# Mutating a nanobody against an Lrp/AsnC family regulator

The target is an Lrp/AsnC family transcriptional regulator from a Candidatus Bathyarchaeota archaeon.

Target sequence: MGKLITVEIIIRGDIIERNIILKLANRLRDSRLRADFSSCIAVPPFLMAVERRYPSLAVLYATVDIEDLFQFKSLIQGLCMEESCVIHSIREL

Starting nanobody, numbered sequentially along the chain: EVQLVESGGGVVQPGGSLRLSCVASRINFKLTVMAWYRQTPGNQRDWLATIAISGLTFYADSVKGRFTVSRDNAKNTVYLQMNSLRPEDTALYYCRDLFRGYWGQGTLVTVSS

Modelled complex:
């Protein structure tokens, strides 16, 4: 059991149309990784159901056991391969 | 209780500059994501800029290259530097804590000859 860290993940893609945030949450829940998403925001962050047709970003924050960090990154990479999204950054805070 | 207070609005001529400030109280400011929006009468609030916890910034196309968002965590403050202002930038400007959904009361920017 390792130290818990906070990780910032930024992904570019069709975040809303492909339901990326929900799919990431589901995949993490179904995994055995010691990690939880604490906050997930689409950018631009629309308040009402008003959409702008331009590239979207997802900004996600997760608490991750450092011993599972490599596998956590691999989970993110795997989803992005499936959903044609691009990892902009993954940063330890 | 969380409060967000915008300031720095005013009247400026086209081509001018203004710097808006948003001071946050009673939050762990360094652990939140802040954004700027604006609103004209009869319209929904338009997103302008977001600054992540890491300091990475993102902008709407309409303001990219003219506006710069920054933060000073020691002062619990987010800034919006607005350059090359145009009449269509006239609006009520708001900051927002994106994690908690809180809004400020806004600060009015008027760009007119």
């Amino acid at each position: 059991m390792g130290k818990l860290i906070t990780v910032e993940i930024i992904i570019r893609g069709d975040i809303i149309e492909r339901n990326i945030i929900l799919k990431l949450a589901n995949r993490l829940r179904d995994s055995r990784l010691r990690a939880d998403f604490s906050s997930c925001i689409a950018v631009p962050p629309f308040l009402m159901a008003v959409e702008r047709r331009y590239p979207s970003l997802a900004v996600l924050y997760a608490t991750v056991d450092i011993e599972d960090l490599f596998q956590f990154k691999s989970l993110i990479q795997g989803l992005c391969m499936e959903e044609s999204c691009v990892i902009h950054s993954i940063r330890e805070l | 209780e969380v409060q967000l207070v915008e300031s720095g609005g005013g009247v400026v001529q086209p081509g001018g500059s203004l710097r808006l400030s948003c001071v946050a109280s009673r939050i762990n400011f360094k652990l939140t994501v802040m954004a700027w929006y604006r609103q004209t009468p009869g319209n929904q609030r338009d997103w302008l800029a977001t600054i992540a916890i890491s300091g990475l910034t993102f902008y709407a196309d309409s303001v990219k290259g003219r506006f710069t968002v920054s933060r000073d965590n020691a002062k619990n403050t987010v800034y919006l530097q607005m350059n090359s202002l145009r009449p269509e930038d006239t609006a009520l400007y708001y900051c927002r804590d994106l994690f908690r959904g809180y809004w400020g009361q806004g600060t009015l920017v008027t760009v007119s000859s």

Every structure and effect described here comes from comparing computed models, and none has been measured.

Candidate 1. The mutation I53H replaces a CDR2 residue that packs against target Y61 and L93 and makes a backbone hydrogen bond to Y61. Placed in the template (the best design so far), it is predicted to shift binding unfavorably and is dropped. H53 keeps Y61 and adds a backbone bond to target E8, but loses L93, suggesting that this nonpolar contact matters.

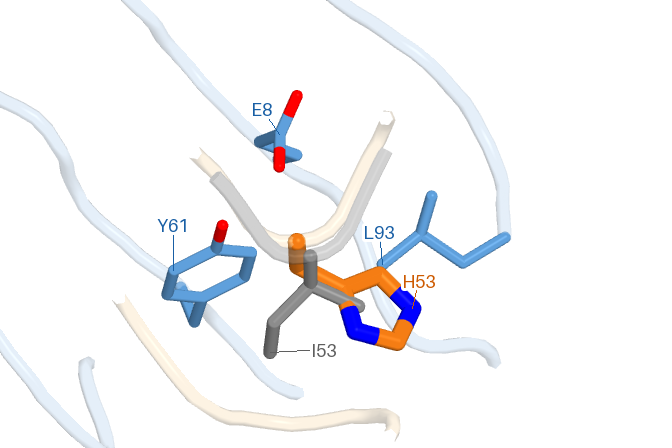
I53H near target E8, Y61 and L93, with the old side chain gray, the new one orange and target residues blue. In every panel, a dashed line is a polar contact in that particular model; the discussion ignores those that don't recur across predictions.

Candidate 2. L98Y changes a CDR3 leucine that rests on target I41 and P45. It leaves the binder's predicted hold about as it was, and L98 stays. Tyrosine meets the same partners, so its larger ring appears to add little.

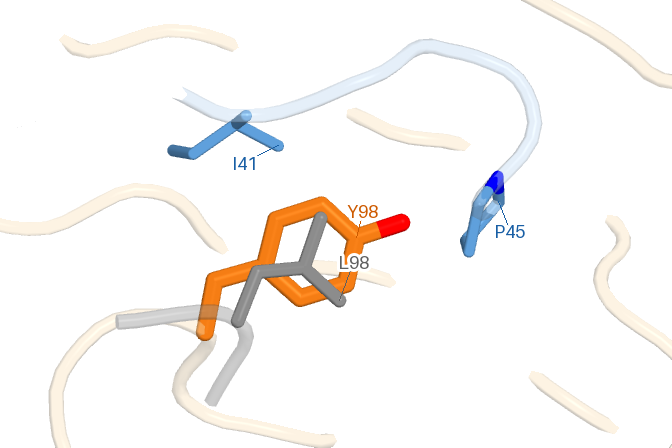
L98Y with target I41 and P45.

Candidate 3. I53T alters the isoleucine lying against target Y61 and L93. Should the binder carry it, predicted affinity falls sharply, so it is set aside. No reliable binding arrangement emerges. Threonine keeps the branched shape but is probably too short and polar to cover these side chains.

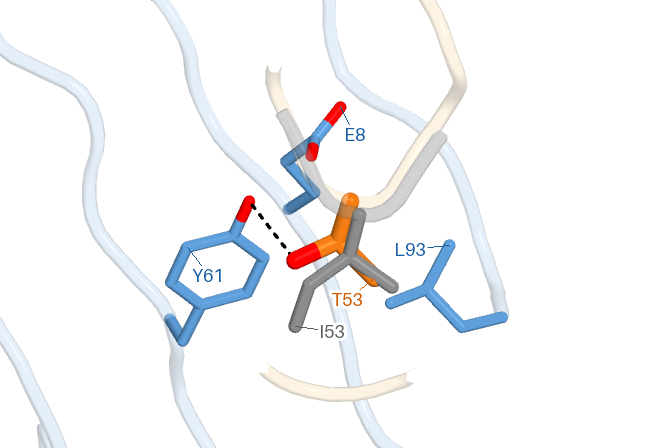
I53T with target E8, Y61 and L93.

Candidate 4. F58S removes a CDR2 ring that spans target I10, V43 and L57. In the template it shifts predicted binding very unfavorably and is discarded. The complex cannot be modelled with confidence, plausibly because a small hydroxyl side chain leaves this hydrophobic patch uncovered.

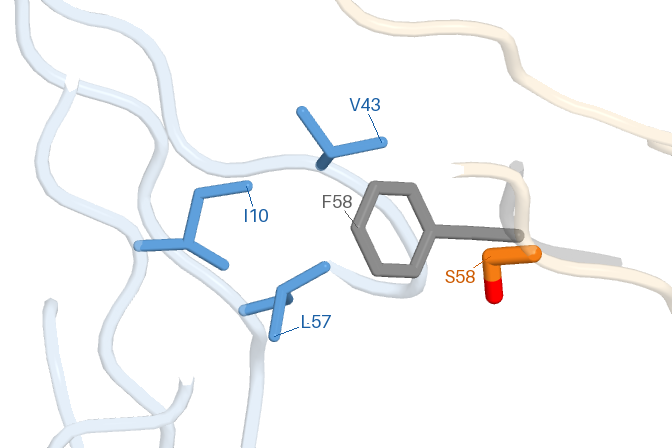
F58S with target I10, V43 and L57.

Candidate 5. A52Y enlarges a residue that only grazes target E8 and Y61, while I53K puts a charge where isoleucine meets target Y61 and L93. Together they leave the predicted hold much looser, and the template stands. The binder's placement becomes uncertain, and the loss cannot be assigned to either mutation alone.

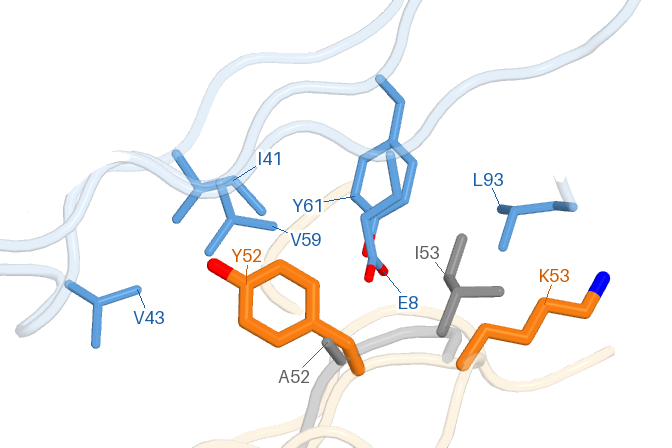
A52Y and I53K laid onto the template's pose, with target E8, I41, V43, V59, Y61 and L93.

Candidate 6. R96L and F99Q both alter CDR3, where R96 brushes target L47 and F99 lies on target S39, I41 and Y61. With both, predicted affinity holds roughly steady, and neither is adopted. L96 has no lasting contact, Q99 retains only I41, and binder T50 now meets target V43. The ring at 99 may be dispensable, although opposing effects could be cancelling.

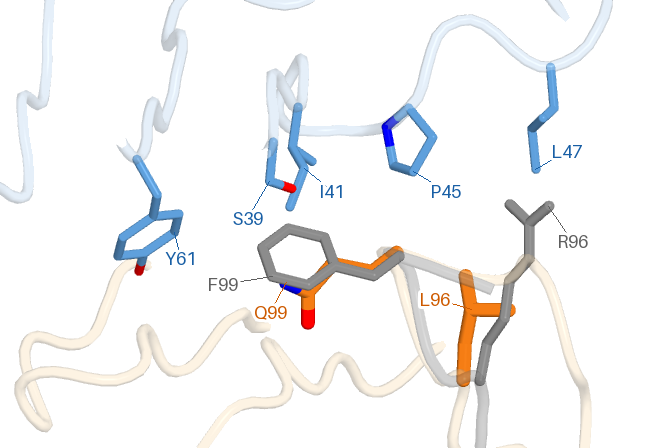
R96L and F99Q with target S39, I41, P45, L47 and Y61.

Candidate 7. R96W puts a large aromatic group in place of the arginine that skims target L47. The computed shift in binding is unfavorable, and R96 remains. No dependable pose is found. So faint an original contact does not explain the loss, though the rigid indole may disturb the loop.

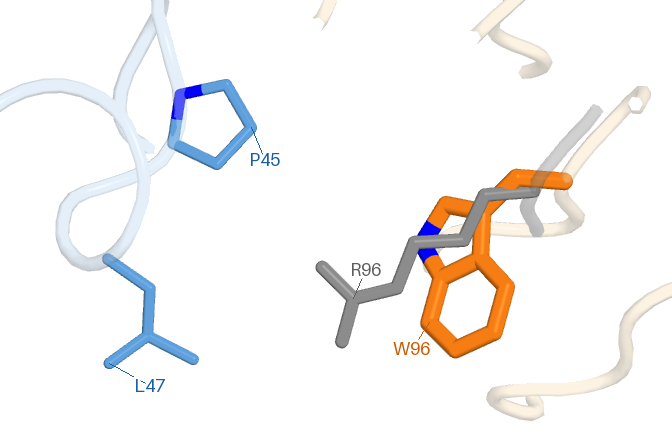
R96W with target P45 and L47.

Candidate 8. S54Y replaces a CDR2 serine that hydrogen bonds to target E8 through both backbone and side chain, and F99V shrinks the residue on target S39, I41 and Y61. The pair leaves the modelled hold far looser and is rejected. The model offers no trustworthy complex. Losing the serine's bond is a possible cause, but the valine may also contribute.

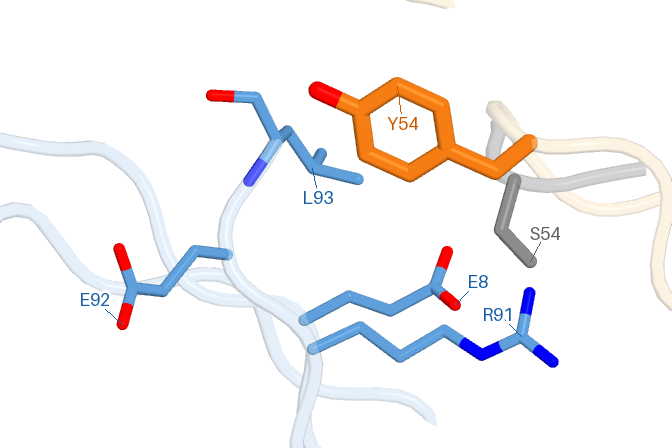
S54Y laid onto the template's pose, with target E8, R91, E92 and L93.

Candidate 9. S54W changes the serine bonded to target E8, and F58V shortens the residue covering target I10, V43 and L57. Should the binder carry both, its affinity is expected to drop steeply, so the template is unchanged. The docking is unresolved. A polar anchor and a broad nonpolar contact are altered at once, and either could be responsible.

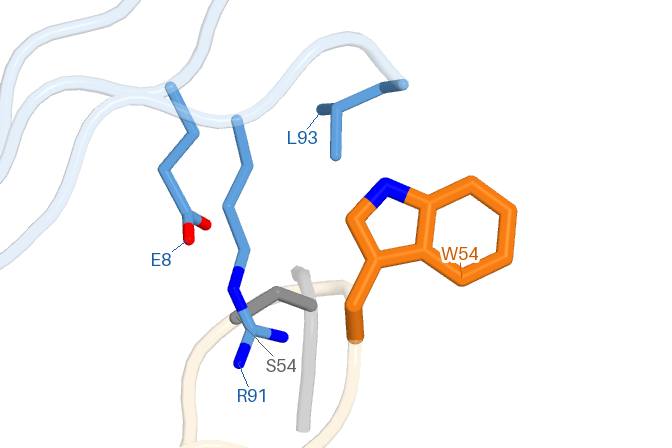
S54W laid onto the template's pose, with target E8, R91 and L93.

Candidate 10. A52L lengthens the alanine that makes only glancing contact with target E8 and Y61. It is predicted to shift binding favorably, and this candidate becomes the template. L52 packs against target E8, I10 and V59, while binder F58 gives up I10. Leucine probably fills space above the target's strands that a methyl group leaves empty.

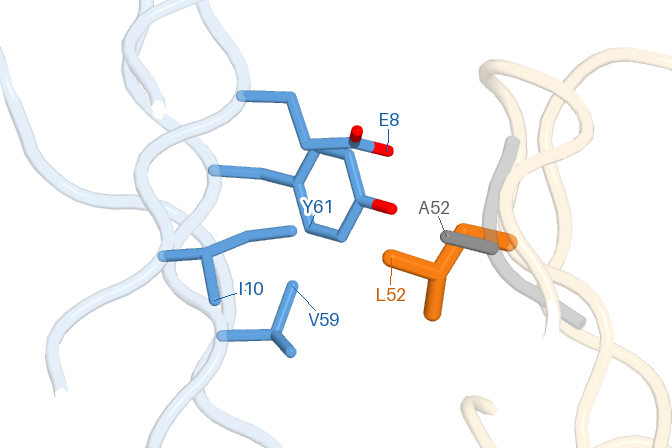
A52L with target E8, I10, V59 and Y61.

Candidate 11. V33K introduces a charge into CDR1, where valine sits against target I41 and Y61. It leaves the predicted hold much looser and is not kept. The binder has no well-defined position, perhaps because a long, charged side chain fits poorly in a close, nonpolar contact.

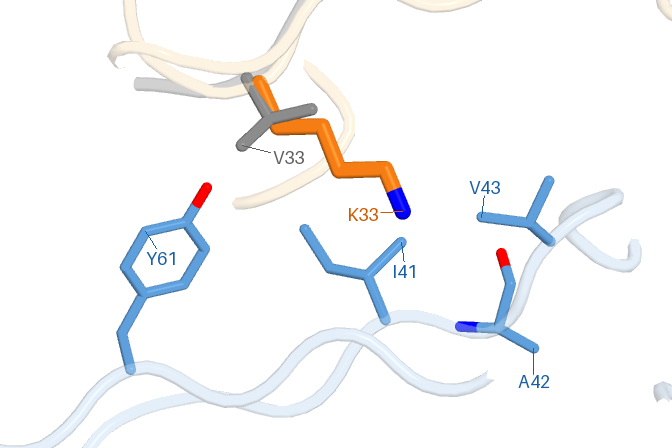
V33K laid onto the template's pose, with target I41, A42, V43 and Y61.

Candidate 12. F58L replaces the ring now resting on target V43 and L57, and F99Y adds a hydroxyl to the ring on target S39, I41 and Y61. With both, computed affinity falls, and neither is carried forward. L58 keeps only V43 and Y99 only S39. Thinner packing at both sites may outweigh a new hydrogen bond from binder S54 to target R91.

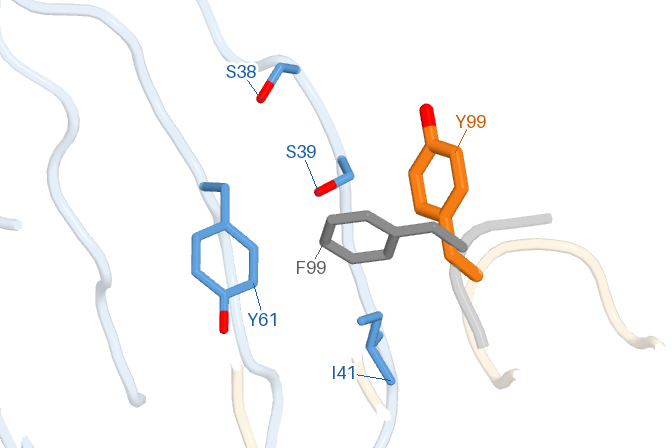
F99Y with target S38, S39, I41 and Y61.

Candidate 13. L56N makes polar a CDR2 residue that in this template scarcely reaches target I10. Predicted binding stays about where it was, and the template is retained. N56 lightly touches target I10 and R91, and binder F58 regains I10. The leucine apparently contributes little that could be lost.

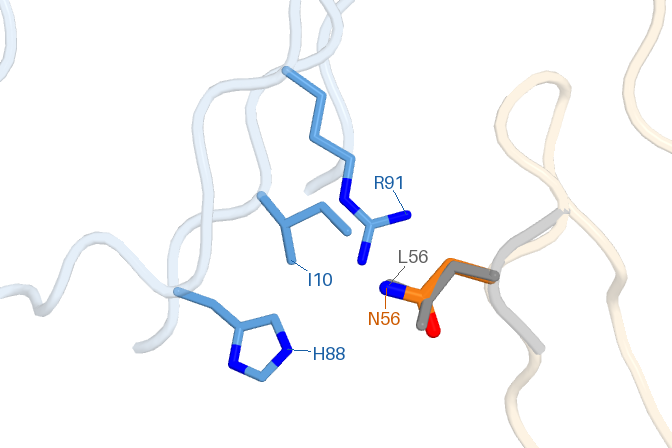
L56N with target I10, H88 and R91.

Candidate 14. S54E substitutes an acid for the serine hydrogen bonded to target E8. It leaves the expected hold far looser, and S54 stays. No convincing complex forms in the model. Repulsion from E8 is plausible, but every larger residue tried here accompanies a steep loss, so size or the missing serine hydroxyl may matter as much.

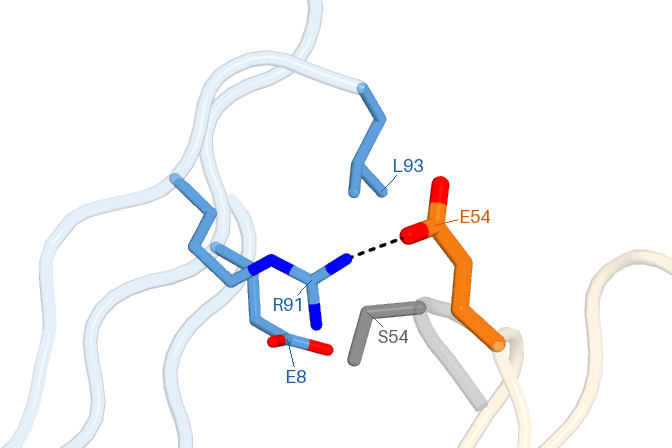
S54E with target E8, R91 and L93.

Candidate 15. L31N changes a CDR1 residue with no stable target contact, and L56I reshapes the leucine that grazes target I10. Should the binder carry both, its predicted affinity rises, and both enter the template. N31 remains off the target, whereas I56 packs against target I10 and R91. Branching nearer the backbone may seat the side chain better, although neither mutation is tested alone.

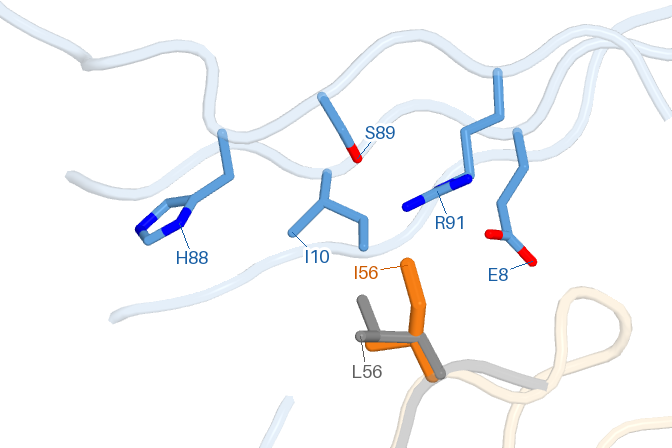
L56I with target E8, I10, H88, S89 and R91.

Candidate 16. I53R places a long, basic side chain where isoleucine contacts target Y61 and L93. Modelled binding is left roughly where it was, so I53 is retained. R53 of the binder preserves both packing contacts and the backbone bond to Y61. Its aliphatic stem seems able to stand in for isoleucine, which suggests that charge alone does not explain candidate 5.

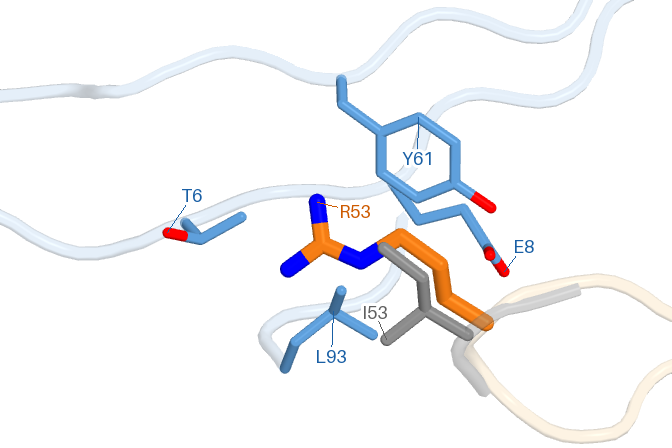
I53R with target T6, E8, Y61 and L93.

Candidate 17. F99I exchanges the ring on target S39, I41 and Y61 for a branched aliphatic group. It leaves the predicted hold tighter and joins the template. I99 packs only against I41, so the contacts do not account for the gain. A compact side chain may simply fit more easily.

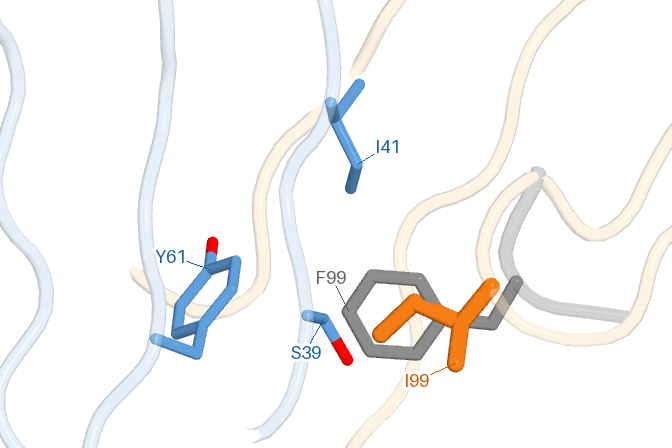
F99I with target S39, I41 and Y61.

Candidate 18. L52F enlarges the leucine lying on target E8, I10 and V59. With it, computed affinity rises, giving a new template. The pose shifts, and F52 covers target I10, V43 and V59. Binder I53 gains a backbone bond to target E8, and I56 reaches target H88. Binder F58 trades target V43 for P45, and V33 loses target I41. The ring probably fills this nonpolar patch more completely. Its success also suggests that bulk at 52 is not enough to explain candidate 5.

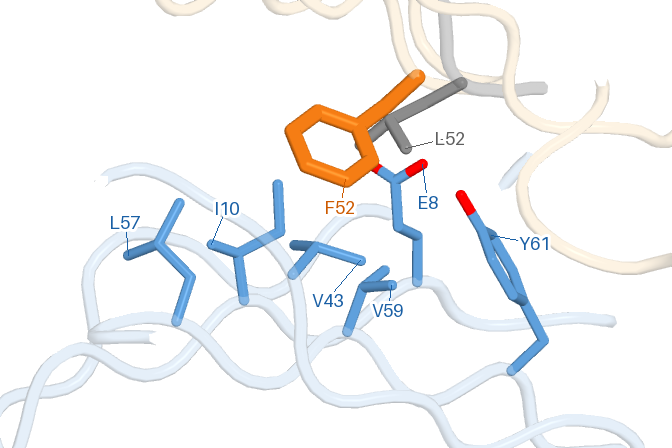
L52F with target E8, I10, V43, L57, V59 and Y61.

Candidate 19. V33Y enlarges the valine that now rests on target Y61. Placed in the template, it shifts predicted binding very unfavorably and is dropped. The model cannot place the binder reliably. As with lysine, the likely difficulty is a large side chain in a tight space.

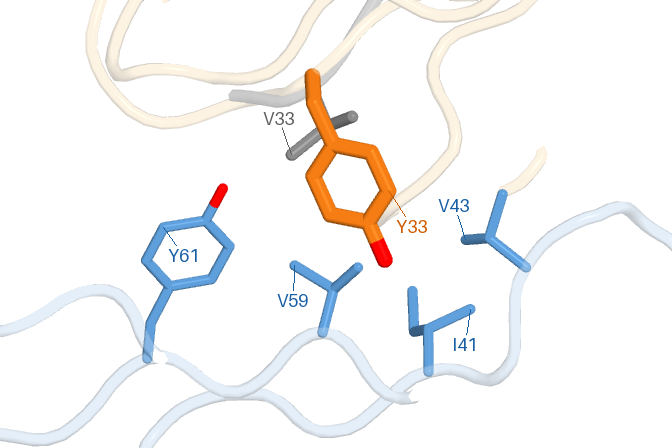
V33Y laid onto the template's pose, with target I41, V43, V59 and Y61.

The best design overall is candidate 18, which carries L31N, A52F, L56I and F99I. It is predicted to bind far better than the starting nanobody, and its interface is modelled with confidence.

Final sequence: EVQLVESGGGVVQPGGSLRLSCVASRINFKNTVMAWYRQTPGNQRDWLATIFISGITFYADSVKGRFTVSRDNAKNTVYLQMNSLRPEDTALYYCRDLIRGYWGQGTLVTVSS

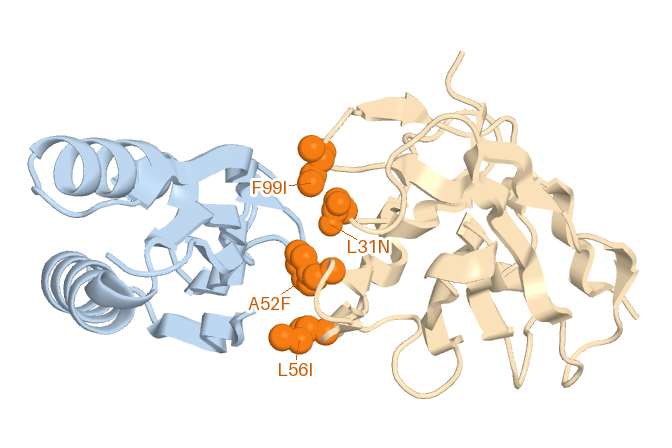
The final complex, with the target pale blue, the binder pale orange and the side chains that differ from the start as orange spheres.

The predictions favor a binder that covers the target's nonpolar strand surface, chiefly with CDR2. Phenylalanine at binder position 52 lies over target I10, V43 and V59, and another at 58 spans target I10, P45, L57 and H88. Position 53 needs enough nonpolar reach to meet target Y61 and L93, as isoleucine or arginine provides. Serine at 54 supplies hydrogen bonds to target E8, and isoleucine at 56, adopted together with N31, rests on target I10, H88 and R91.

Outside CDR2, the models favor a small valine at 33 against target Y61, and isoleucine over phenylalanine at 99, although I99 shows no firm contact in the final complex. Binder L98 meets target V43, W47 packs against target P44 and P45, and D46 forms a salt bridge with target R53, though positions 46 and 47 are never varied. The changes to avoid, on these predictions, are large or charged residues at binder positions 33 and 54, histidine or threonine at 53, smaller side chains at 58, and tryptophan at 96.